The binder covers a surface of PTS sugar transporter subunit IIB, from Erysipelotrichaceae, that centres on a loop of cysteine, methionine and glycine and the helix following it. Neighbouring loops and helices add a mix of polar, charged and hydrophobic side chains.

Target sequence: MRILLTCCMGMSTSLLVESMHQTAKKHHQEHQIWCIDQEQVEKEVQHCDVLLLGPQIRHTYKRLYKAYASFVPVIMIDAQAYGRLDGEMVLNQAMEAIRQYKENGNYLDFNEEEWKV

Starting antibody Fv: VH: EVQLVQSGAEVKKPGASVKVSCKASGYTDDHYIIHWVRQAPGQGLEWIGGILVKNGIPKYRQKFQGRVTMTADTSTSTVYMELSSLRSEDTAVYYCARLIDPAQGYYYDYDIDVWGQGTLVTVSS VL: DVQVTQSPSSLSASVGDRVTITCRSSQSLSYEYSKLGLSWYLHKPGKAPQLLIYEASKRASGVPDRFSGSGSGTDFTLTISSLQPEDFATYYCMQISEEAITFGQGTKVEIK

Computed backbone of the complex, before any changes:
């Protein structure tokens, strides 16, 4: 699966991605997982199966969802999992979003209020 | 209450290695990054790398790639930084630190910034 | 790597002076990103660096109101509104990115 993250600037973001890779390896899964600045989302989003947003940029969720949810799932990363650098929880969240998207059609219909907590 | 305590000063010859320890006390989780920063005499602060304590994943500044190894022992709450092939310009005070990282701070003790006392490493013939 | 450049490299000031130090990033990052990863430190010889400001403008716990930070994009400023005797030190900005942590070269604030 091709998993694209867009997050705030931080050393922890690259370490979260590496933690997700370790989880995938442990479960004998092969995923492409990478993080970009939100300026580059337009260029990269067509090459992913899911777009994950870091909790520090939640104010961008509505715009990114409107722009891209018609052809990829767009989800907010669970804030506790992000802050703990929990690659297993974040990977599971991504895989569930992809599964739901395939079952429910072209996109997931998340409302902004579910991610404001 | 949260403290980082480093091992003592070291004197080394060129070509040797040094391993500095950083023991964390006063907190109970392992979902943080410990960074290493040095200051050579008359110079500014220089980041060396950091390590995610929970799973031992390091990130090194490219300049130090191949000469530095960072490891974590969660059973003793201790992080190690080993620098090999030492040169005279590696003479510096080496700090371990927990820094504020915007990726981690949203729902935790985000404003915790803690530095070790520093470890002087002298490289001389 | 994102690089940061401080200005000035040193300055002389008297107690009570207003001091301004600037920090410029080599890359234009998004407003939210660059601001969130930008911190200011105070450093005195023989002591560990002390955090003053994080997220460009937030004072760390216990830091006096005379310290303030501002800026976004590529340009950031630390201001000391009324310099005190304990403020004579070297000041560093620090930028966190996904690839590296980068310190400015430092600004030494000396007594006139």
């Amino acid at each position: 699966m091709r998993i694209l993250l867009t997050c705030c600037m931080g050393m922890s973001t690259s370490l979260l991605v590496e933690s997700m890779h370790q989880t995938a390896k442990k479960h004998h899964q092969e995923h492409q997982i990478w993080c970009i600045d939100q300026e580059q989302v337009e260029k990269e989003v067509q090459h992913c199966d899911v777009l994950l947003l870091g909790p520090q940029i939640r104010h961008t969720y509505k715009r990114l969802y409107k722009a891209y949810a018609s052809f990829v799932p767009v989800i907010m990363i669970d804030a506790q999992a992000y802050g703990r650098l929990d690659g297993e929880m974040v990977l599971n969240q991504a895989m569930e979003a992809i599964r739901q998207y395939k079952e429910n059609g072209n996109y997931l219909d998340f409302n902004e209020e579910e991610w404001k907590v | 209450e949260v403290q980082l305590v480093q091992s003592g000063a070291e004197v080394k010859k060129p070509g040797a290695s040094v391993k500095v320890s950083c023991k964390a006390s006063g907190y109970t989780d392992d979902h943080y990054i410990i960074h290493w920063v040095r200051q050579a005499p008359g110079q500014g602060l220089e980041w060396i790398g950091g390590i995610l304590v929970k799973n031992g994943i390091p990130k090194y500044r490219q300049k130090f790639q191949g000469r530095v190894t960072m490891t974590a022992d969660t059973s003793t709450s201790t992080v190690y930084m080993e620098l090999s092939s030492l040169r005279s310009e590696d003479t510096a005070v080496y700090y371990c630190a927990r820094l504020i990282d915007p990726a981690q701070g949203y729902y935790y003790d985000y404003d915790i910034d803690v530095w070790g006392q520093g470890t002087l490493v002298t490289v001389s013939s | 790597d994102v690089q940061v450049t401080q200005s000035p490299s040193s300055l002389s000031a008297s107690v009570g002076d207003r001091v301004t130090i600037t920090c410029r990033s080599s890359q234009s990052l998004s407003y939210e990103y660059s601001k969130l990863g930008l911190s200011w430190y105070l450093h005195k010889p023989g002591k560990a660096p002390q955090l003053l400001i994080y997220e460009a403008s937030k004072r760390a716990s216990g830091v006096p109101d005379r310290f303030s930070g501002s800026g976004s994009g590529t340009d950031f400023t630390l201001t000391i509104s009324s310099l005190q005797p304990e403020d004579f030190a070297t000041y560093y900005c620090m930028q966190i990115s996904e690839e590296a942590i980068t310190f400015g070269q430092g600004t030494k604030v000396e007594i006139k």

Binder residues are marked HC (heavy chain) or LC (light chain) and numbered sequentially along each chain; unmarked residues belong to the target. All structures and binding outcomes here are computational predictions, with nothing measured. Each design modifies the incumbent, the best design so far, and is compared with it.

## Design 1

HC D101 lies against G10 and hydrogen-bonds to S12 and the backbone of M11 and S12. What is the expected binding outcome of HC D101->Y?

Prediction: Probably greatly diminished binding, so the starting design stays. No reliable bound arrangement emerges. A small acidic side chain suits the exposed backbone amides at the start of a helix, where a tyrosine ring likely fits poorly.

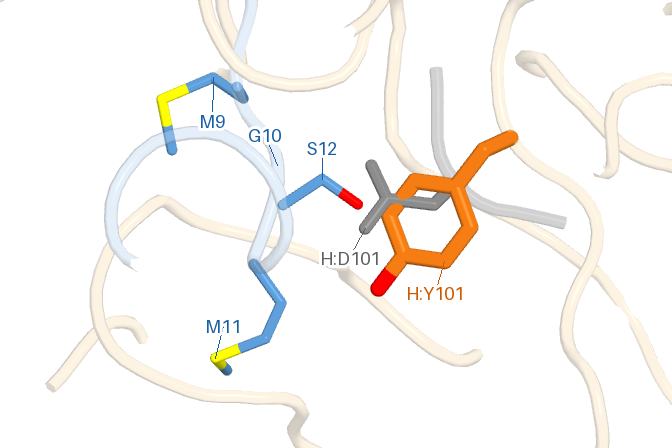
HC D101->Y overlaid on the incumbent's pose near G10, M11 and S12, with the old side chain gray, the new one orange and target residues blue. The close-ups each come from a single predicted structure, whose polar contacts are dashed; the text counts only contacts that most of the models share.

## Design 2

HC I33 touches S12, L15 and L85, while HC P102 rests on C8 and hydrogen-bonds through its backbone to Q56. Gain, loss or no change from HC I33->W + HC P102->F?

Prediction: A large loss, and the pair is dropped. The binder cannot be placed with confidence. These aromatic rings may overfill snug sites, though neither change can be blamed individually.

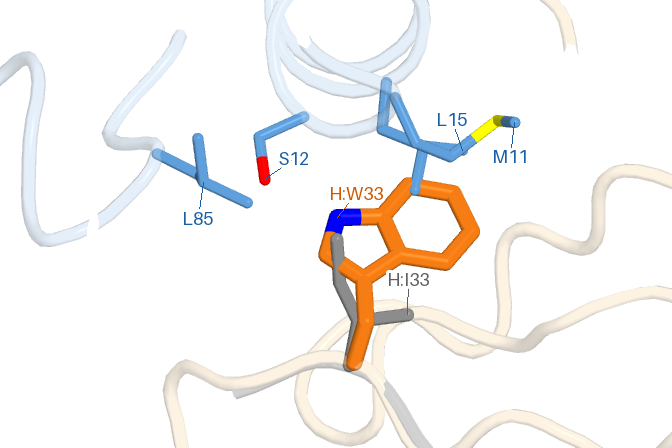
HC I33->W overlaid on the incumbent's pose beside S12, L15 and L85.

## Design 3

LC S97 shares a backbone hydrogen bond with M11, which LC E99 only grazes. Would you expect LC S97->R + LC E99->Y to destabilise the binder–target complex?

Prediction: No, complex stability likely stays the same, and the incumbent holds. Arginine keeps the backbone bond and tyrosine remains peripheral, while HC Q104 slips off S12. Side-chain identity probably matters little where the main chain makes the contact.

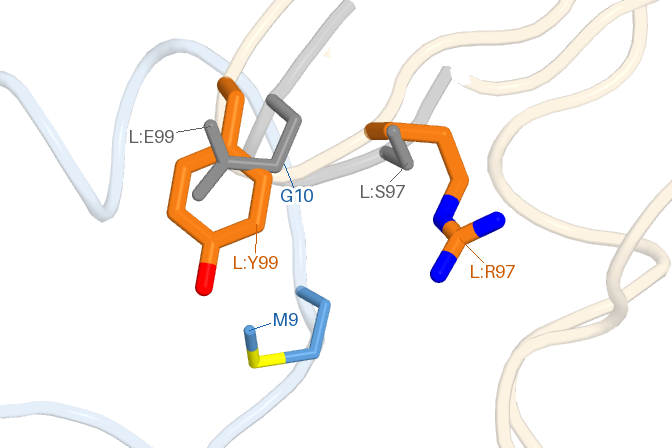
LC S97->R + LC E99->Y, shown with M9 and G10.

## Design 4

LC G37, in CDR-L1, has no lasting contact with the target. What is the expected binding outcome of LC G37->L?

Prediction: Probably much improved binding, making this the incumbent. Leucine packs against M9, likely filling hydrophobic space that glycine leaves empty. Elsewhere, HC K59 gains a hydrogen bond to S14, HC Y106 reaches A79 and HC Y107 reaches Q80. In exchange, HC D101 loses its bond to M11, and HC A103 and HC Q104 leave S12.

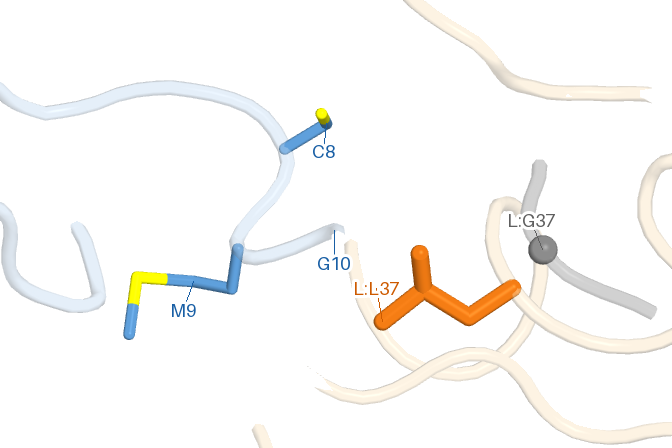
LC G37->L beside C8, M9 and G10.

## Design 5

HC Q104 hydrogen-bonds to the G83 backbone. LC Y33 now bonds to T6 and the backbone of C7 and Q38, and lies against C7, M9, D37 and I57. Gain, loss or no change from HC Q104->N + LC Y33->I?

Prediction: No appreciable change, so neither is kept. The shorter asparagine hardly reaches G83, and HC Y107 leaves Q80. However, isoleucine settles on C8 and M9, and LC L29 also meets M9. This hydrophobic packing may offset the lost hydrogen bonds.

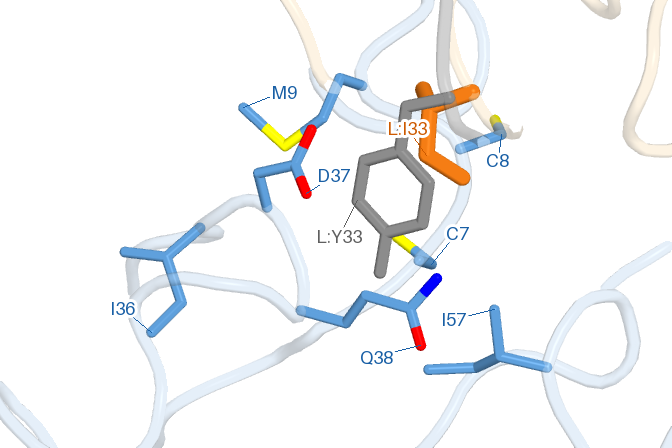
LC Y33->I among C7, C8, M9, D37, Q38 and I57.

## Design 6

HC Y106, in CDR-H3, covers P55, Q56 and A79 and hydrogen-bonds to the Q56 backbone. Would you expect HC Y106->G to destabilise the complex?

Prediction: Yes, the complex is likely strongly destabilised, and tyrosine stays. Glycine makes no stable contact and HC Y107 loses Q80, although HC H31 gains a bond to the R84 backbone. Removing the ring probably uncovers this patch and may also loosen the loop.

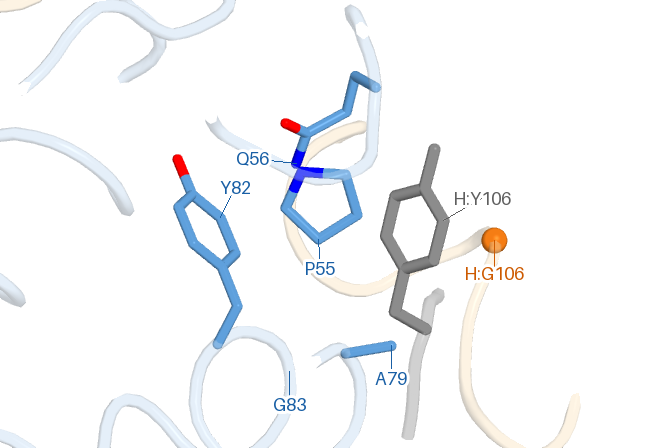
HC Y106->G near P55, Q56, A79 and Y82.

## Design 7

HC D101 hydrogen-bonds to S12, and LC Y33 sits among T6, C7, M9, D37, Q38 and I57. What is the expected binding outcome of HC D101->L + LC Y33->R?

Prediction: Probably sharply diminished binding; both changes are discarded. The binding arrangement is too uncertain to assign contacts. Leucine cannot supply aspartate's hydrogen bond, which fits design 1, but placing arginine's charge in a partly hydrophobic site could also contribute.

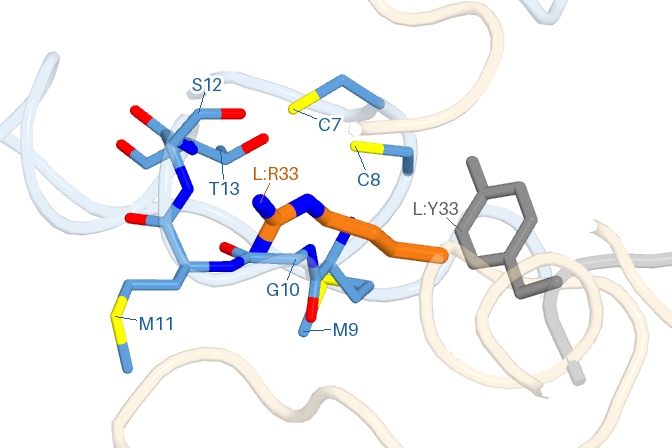
LC Y33->R overlaid on the incumbent's pose, with target residues C7 through T13.

## Design 8

HC Y107 leans on Q80, G83 and R84. Gain, loss or no change from HC Y107->K?

Prediction: Loss, so the incumbent stands. Lysine finds no consistent partner. A broad ring likely covers this helical surface better than a flexible chain, whose positive charge may also be unwelcome near R84.

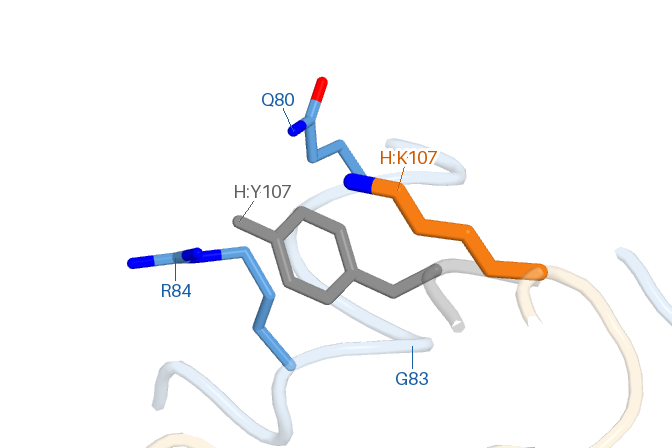
HC Y107->K with Q80, G83 and R84.

## Design 9

HC H31, in CDR-H1, rests against R84. Would you expect HC H31->Y to destabilise the complex?

Prediction: Yes, the complex is likely destabilised, and histidine is retained. Tyrosine still touches R84, but HC P102 leaves C8, and hydrogen bonds from LC S30 to D37 and LC E32 to Q38 disappear. The local contact does not explain the result; the larger ring may shift how the binder sits.

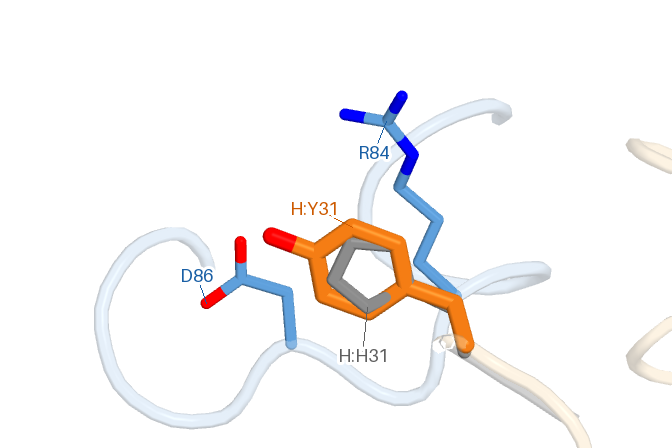
HC H31->Y beside R84 and D86.

## Design 10

HC P102 sits on C8, with its backbone bonded to Q56. What is the expected binding outcome of HC P102->W?

Prediction: Probably much weaker binding, so proline stays. Tryptophan touches C8 and Q56, but the backbone bond is gone, as are the bonds from LC S30 to D37 and LC Y33 to T6. Its bulk, or the loss of proline's rigidity, likely disturbs both CDR-H3 and the neighbouring light-chain loop.

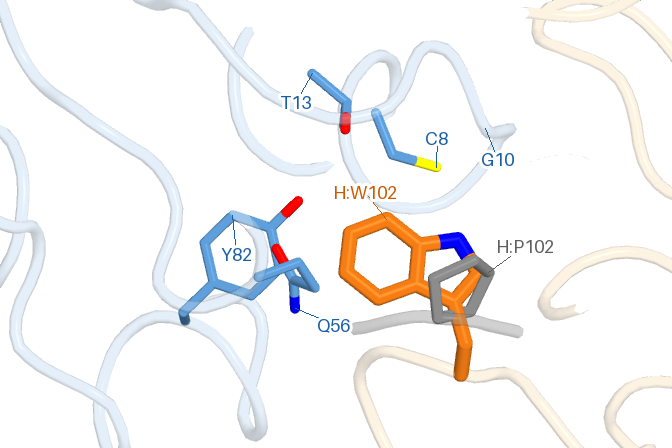
HC P102->W among C8, G10, T13, Q56 and Y82.

## Design 11

HC Q104 bonds to the G83 backbone, and LC L37 presses against M9. Gain, loss or no change from HC Q104->V + LC L37->A?

Prediction: A large loss, and the pair is set aside. Valine merely brushes G83, and alanine falls short of M9. Design 4 points to the missing leucine as a likely cause, though valine's share cannot be separated.

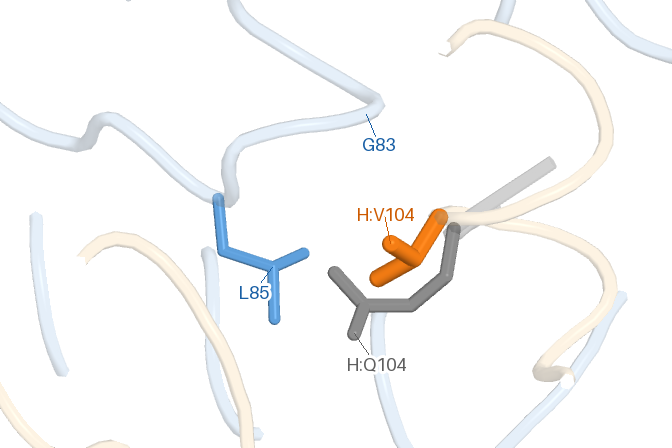
HC Q104->V near G83 and L85.

## Design 12

HC P102 contacts C8 and Q56, while LC E32 hydrogen-bonds to Q38 and H59. Would you expect HC P102->N + LC E32->D to destabilise the complex?

Prediction: Yes, the complex is likely destabilised; the incumbent remains. Asparagine keeps proline's contacts, touches G10 and adds hydrogen bonds to S12, T13 and Y82. The shorter aspartate loses Q38 and H59 and sits near the similarly charged E39. Other contacts come and go, with HC K59 losing S14. Charge repulsion and a more flexible CDR-H3 may outweigh the new bonds.

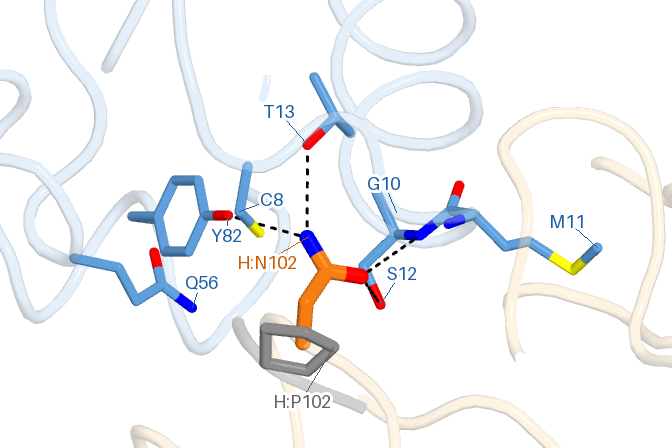
HC P102->N with C8, S12, T13, Q56 and Y82.

## Design 13

HC P58 makes no persistent contact, and LC I96 lies against G10 and M11. What is the expected binding outcome of HC P58->T + LC I96->D?

Prediction: Probably improved binding, and both changes join the incumbent. Threonine only skims E18. Aspartate stays against G10 and hydrogen-bonds to the M11 backbone, which HC D101 stopped doing in design 4. An acid at the start of this helix plausibly helps, although the changes are not tested separately.

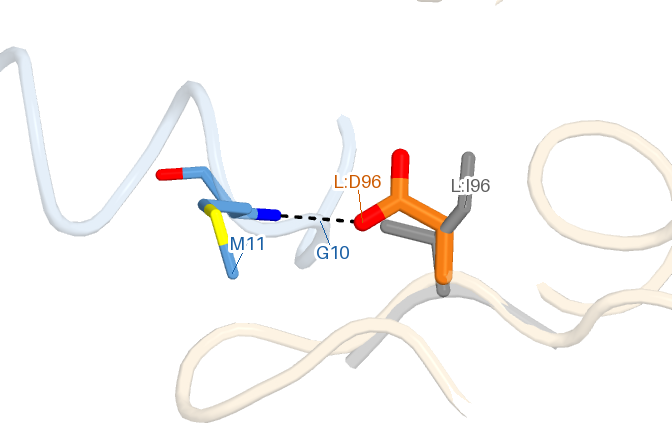
LC I96->D beside G10 and M11.

## Design 14

Neither HC K54, in CDR-H2, nor LC Y31, in CDR-L1, steadily engages the target. Gain, loss or no change from HC K54->Y + LC Y31->E?

Prediction: Gain, and this design becomes the incumbent. The new tyrosine packs against L85 and hydrogen-bonds to the backbone of L85 and G87, while glutamate has no regular partner. HC H31 adds contact with D86 and a bond to the R84 backbone, and HC L52 reaches L15. Fuller coverage around L85 is the likely reason, though an indirect contribution from glutamate remains possible.

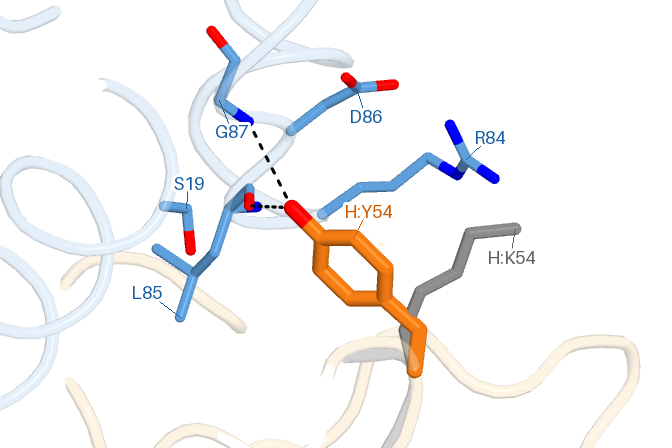
HC K54->Y near R84, L85, D86 and G87.

## Design 15

HC H31 now hydrogen-bonds to R84 and lies against R84 and D86; LC L29 touches M9. Would you expect HC H31->Y + LC L29->R to destabilise the complex?

Prediction: No, stability likely stays about the same, and the pair is not adopted. Tyrosine retains only the packing against R84, and HC D29 loses its salt bridge to that residue. The new arginine keeps contact with M9 and bonds to its backbone, perhaps compensating for a change that is unfavourable alone in design 9.

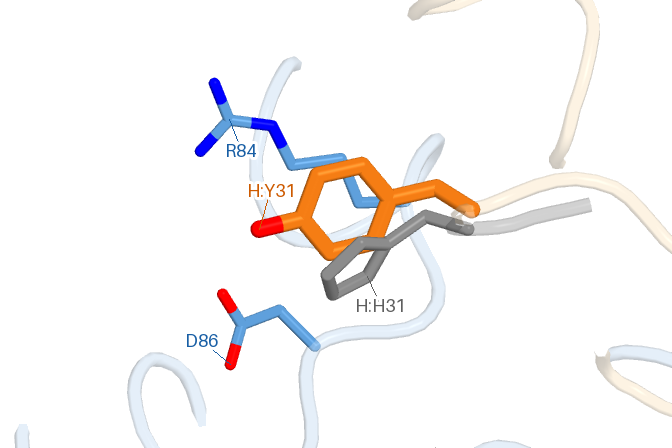
HC H31->Y with R84 and D86.

## Design 16

HC L52 nestles against L15 and L85, and HC D101 bonds to S12. What is the expected binding outcome of HC L52->K + HC D101->S?

Prediction: Probably greatly diminished binding, leaving the incumbent in place. No dependable pose is found. Lysine would bring charge into a leucine patch, while serine removes the acid from the start of the helix. Either or both could be responsible.

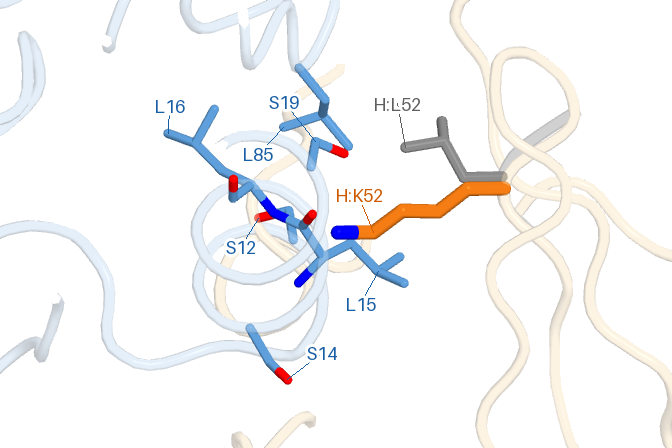
HC L52->K overlaid on the incumbent's pose near S12, L15, S19 and L85.

## What the predictions favour

Design 14 is the best overall, with predicted binding far better than the starting design's. It carries HC K54->Y + HC P58->T + LC Y31->E + LC G37->L + LC I96->D.

Final sequence: VH: EVQLVQSGAEVKKPGASVKVSCKASGYTDDHYIIHWVRQAPGQGLEWIGGILVYNGITKYRQKFQGRVTMTADTSTSTVYMELSSLRSEDTAVYYCARLIDPAQGYYYDYDIDVWGQGTLVTVSS VL: DVQVTQSPSSLSASVGDRVTITCRSSQSLSEEYSKLLLSWYLHKPGKAPQLLIYEASKRASGVPDRFSGSGSGTDFTLTISSLQPEDFATYYCMQDSEEAITFGQGTKVEIK

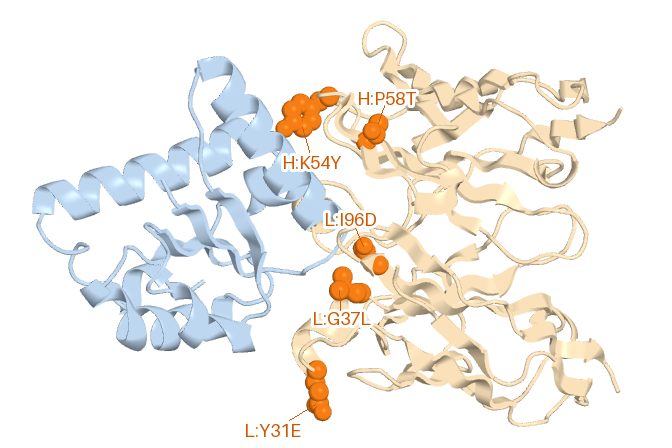
The whole final complex, with the target pale blue, the binder pale orange and side chains that differ from the start as orange spheres.

The predictions favour a hydrophobic side chain long enough to reach M9, as LC L37 does, and small acids at the start of the adjoining helix: HC D101 for S12 and, on paired evidence, LC D96 for the M11 backbone. In CDR-H3 they favour compact HC P102 against C8, with aromatic HC Y106 over P55 and Q56 and HC Y107 over Q80, G83 and R84.

Around L15, R84 and L85, the preferred set is hydrophobic HC I33 and HC L52 with the hydrogen-bonding rings of HC H31 and HC Y54, though only the histidine is tested alone. LC S97 and LC E99 appear tolerant of substitution.

The predictions argue against bulky rings in place of HC D101 or HC P102, and against trimming HC Y106 or LC L37. More tentatively, they disfavour positive charge near R84 or the leucine patch, and an acid placed close to E39.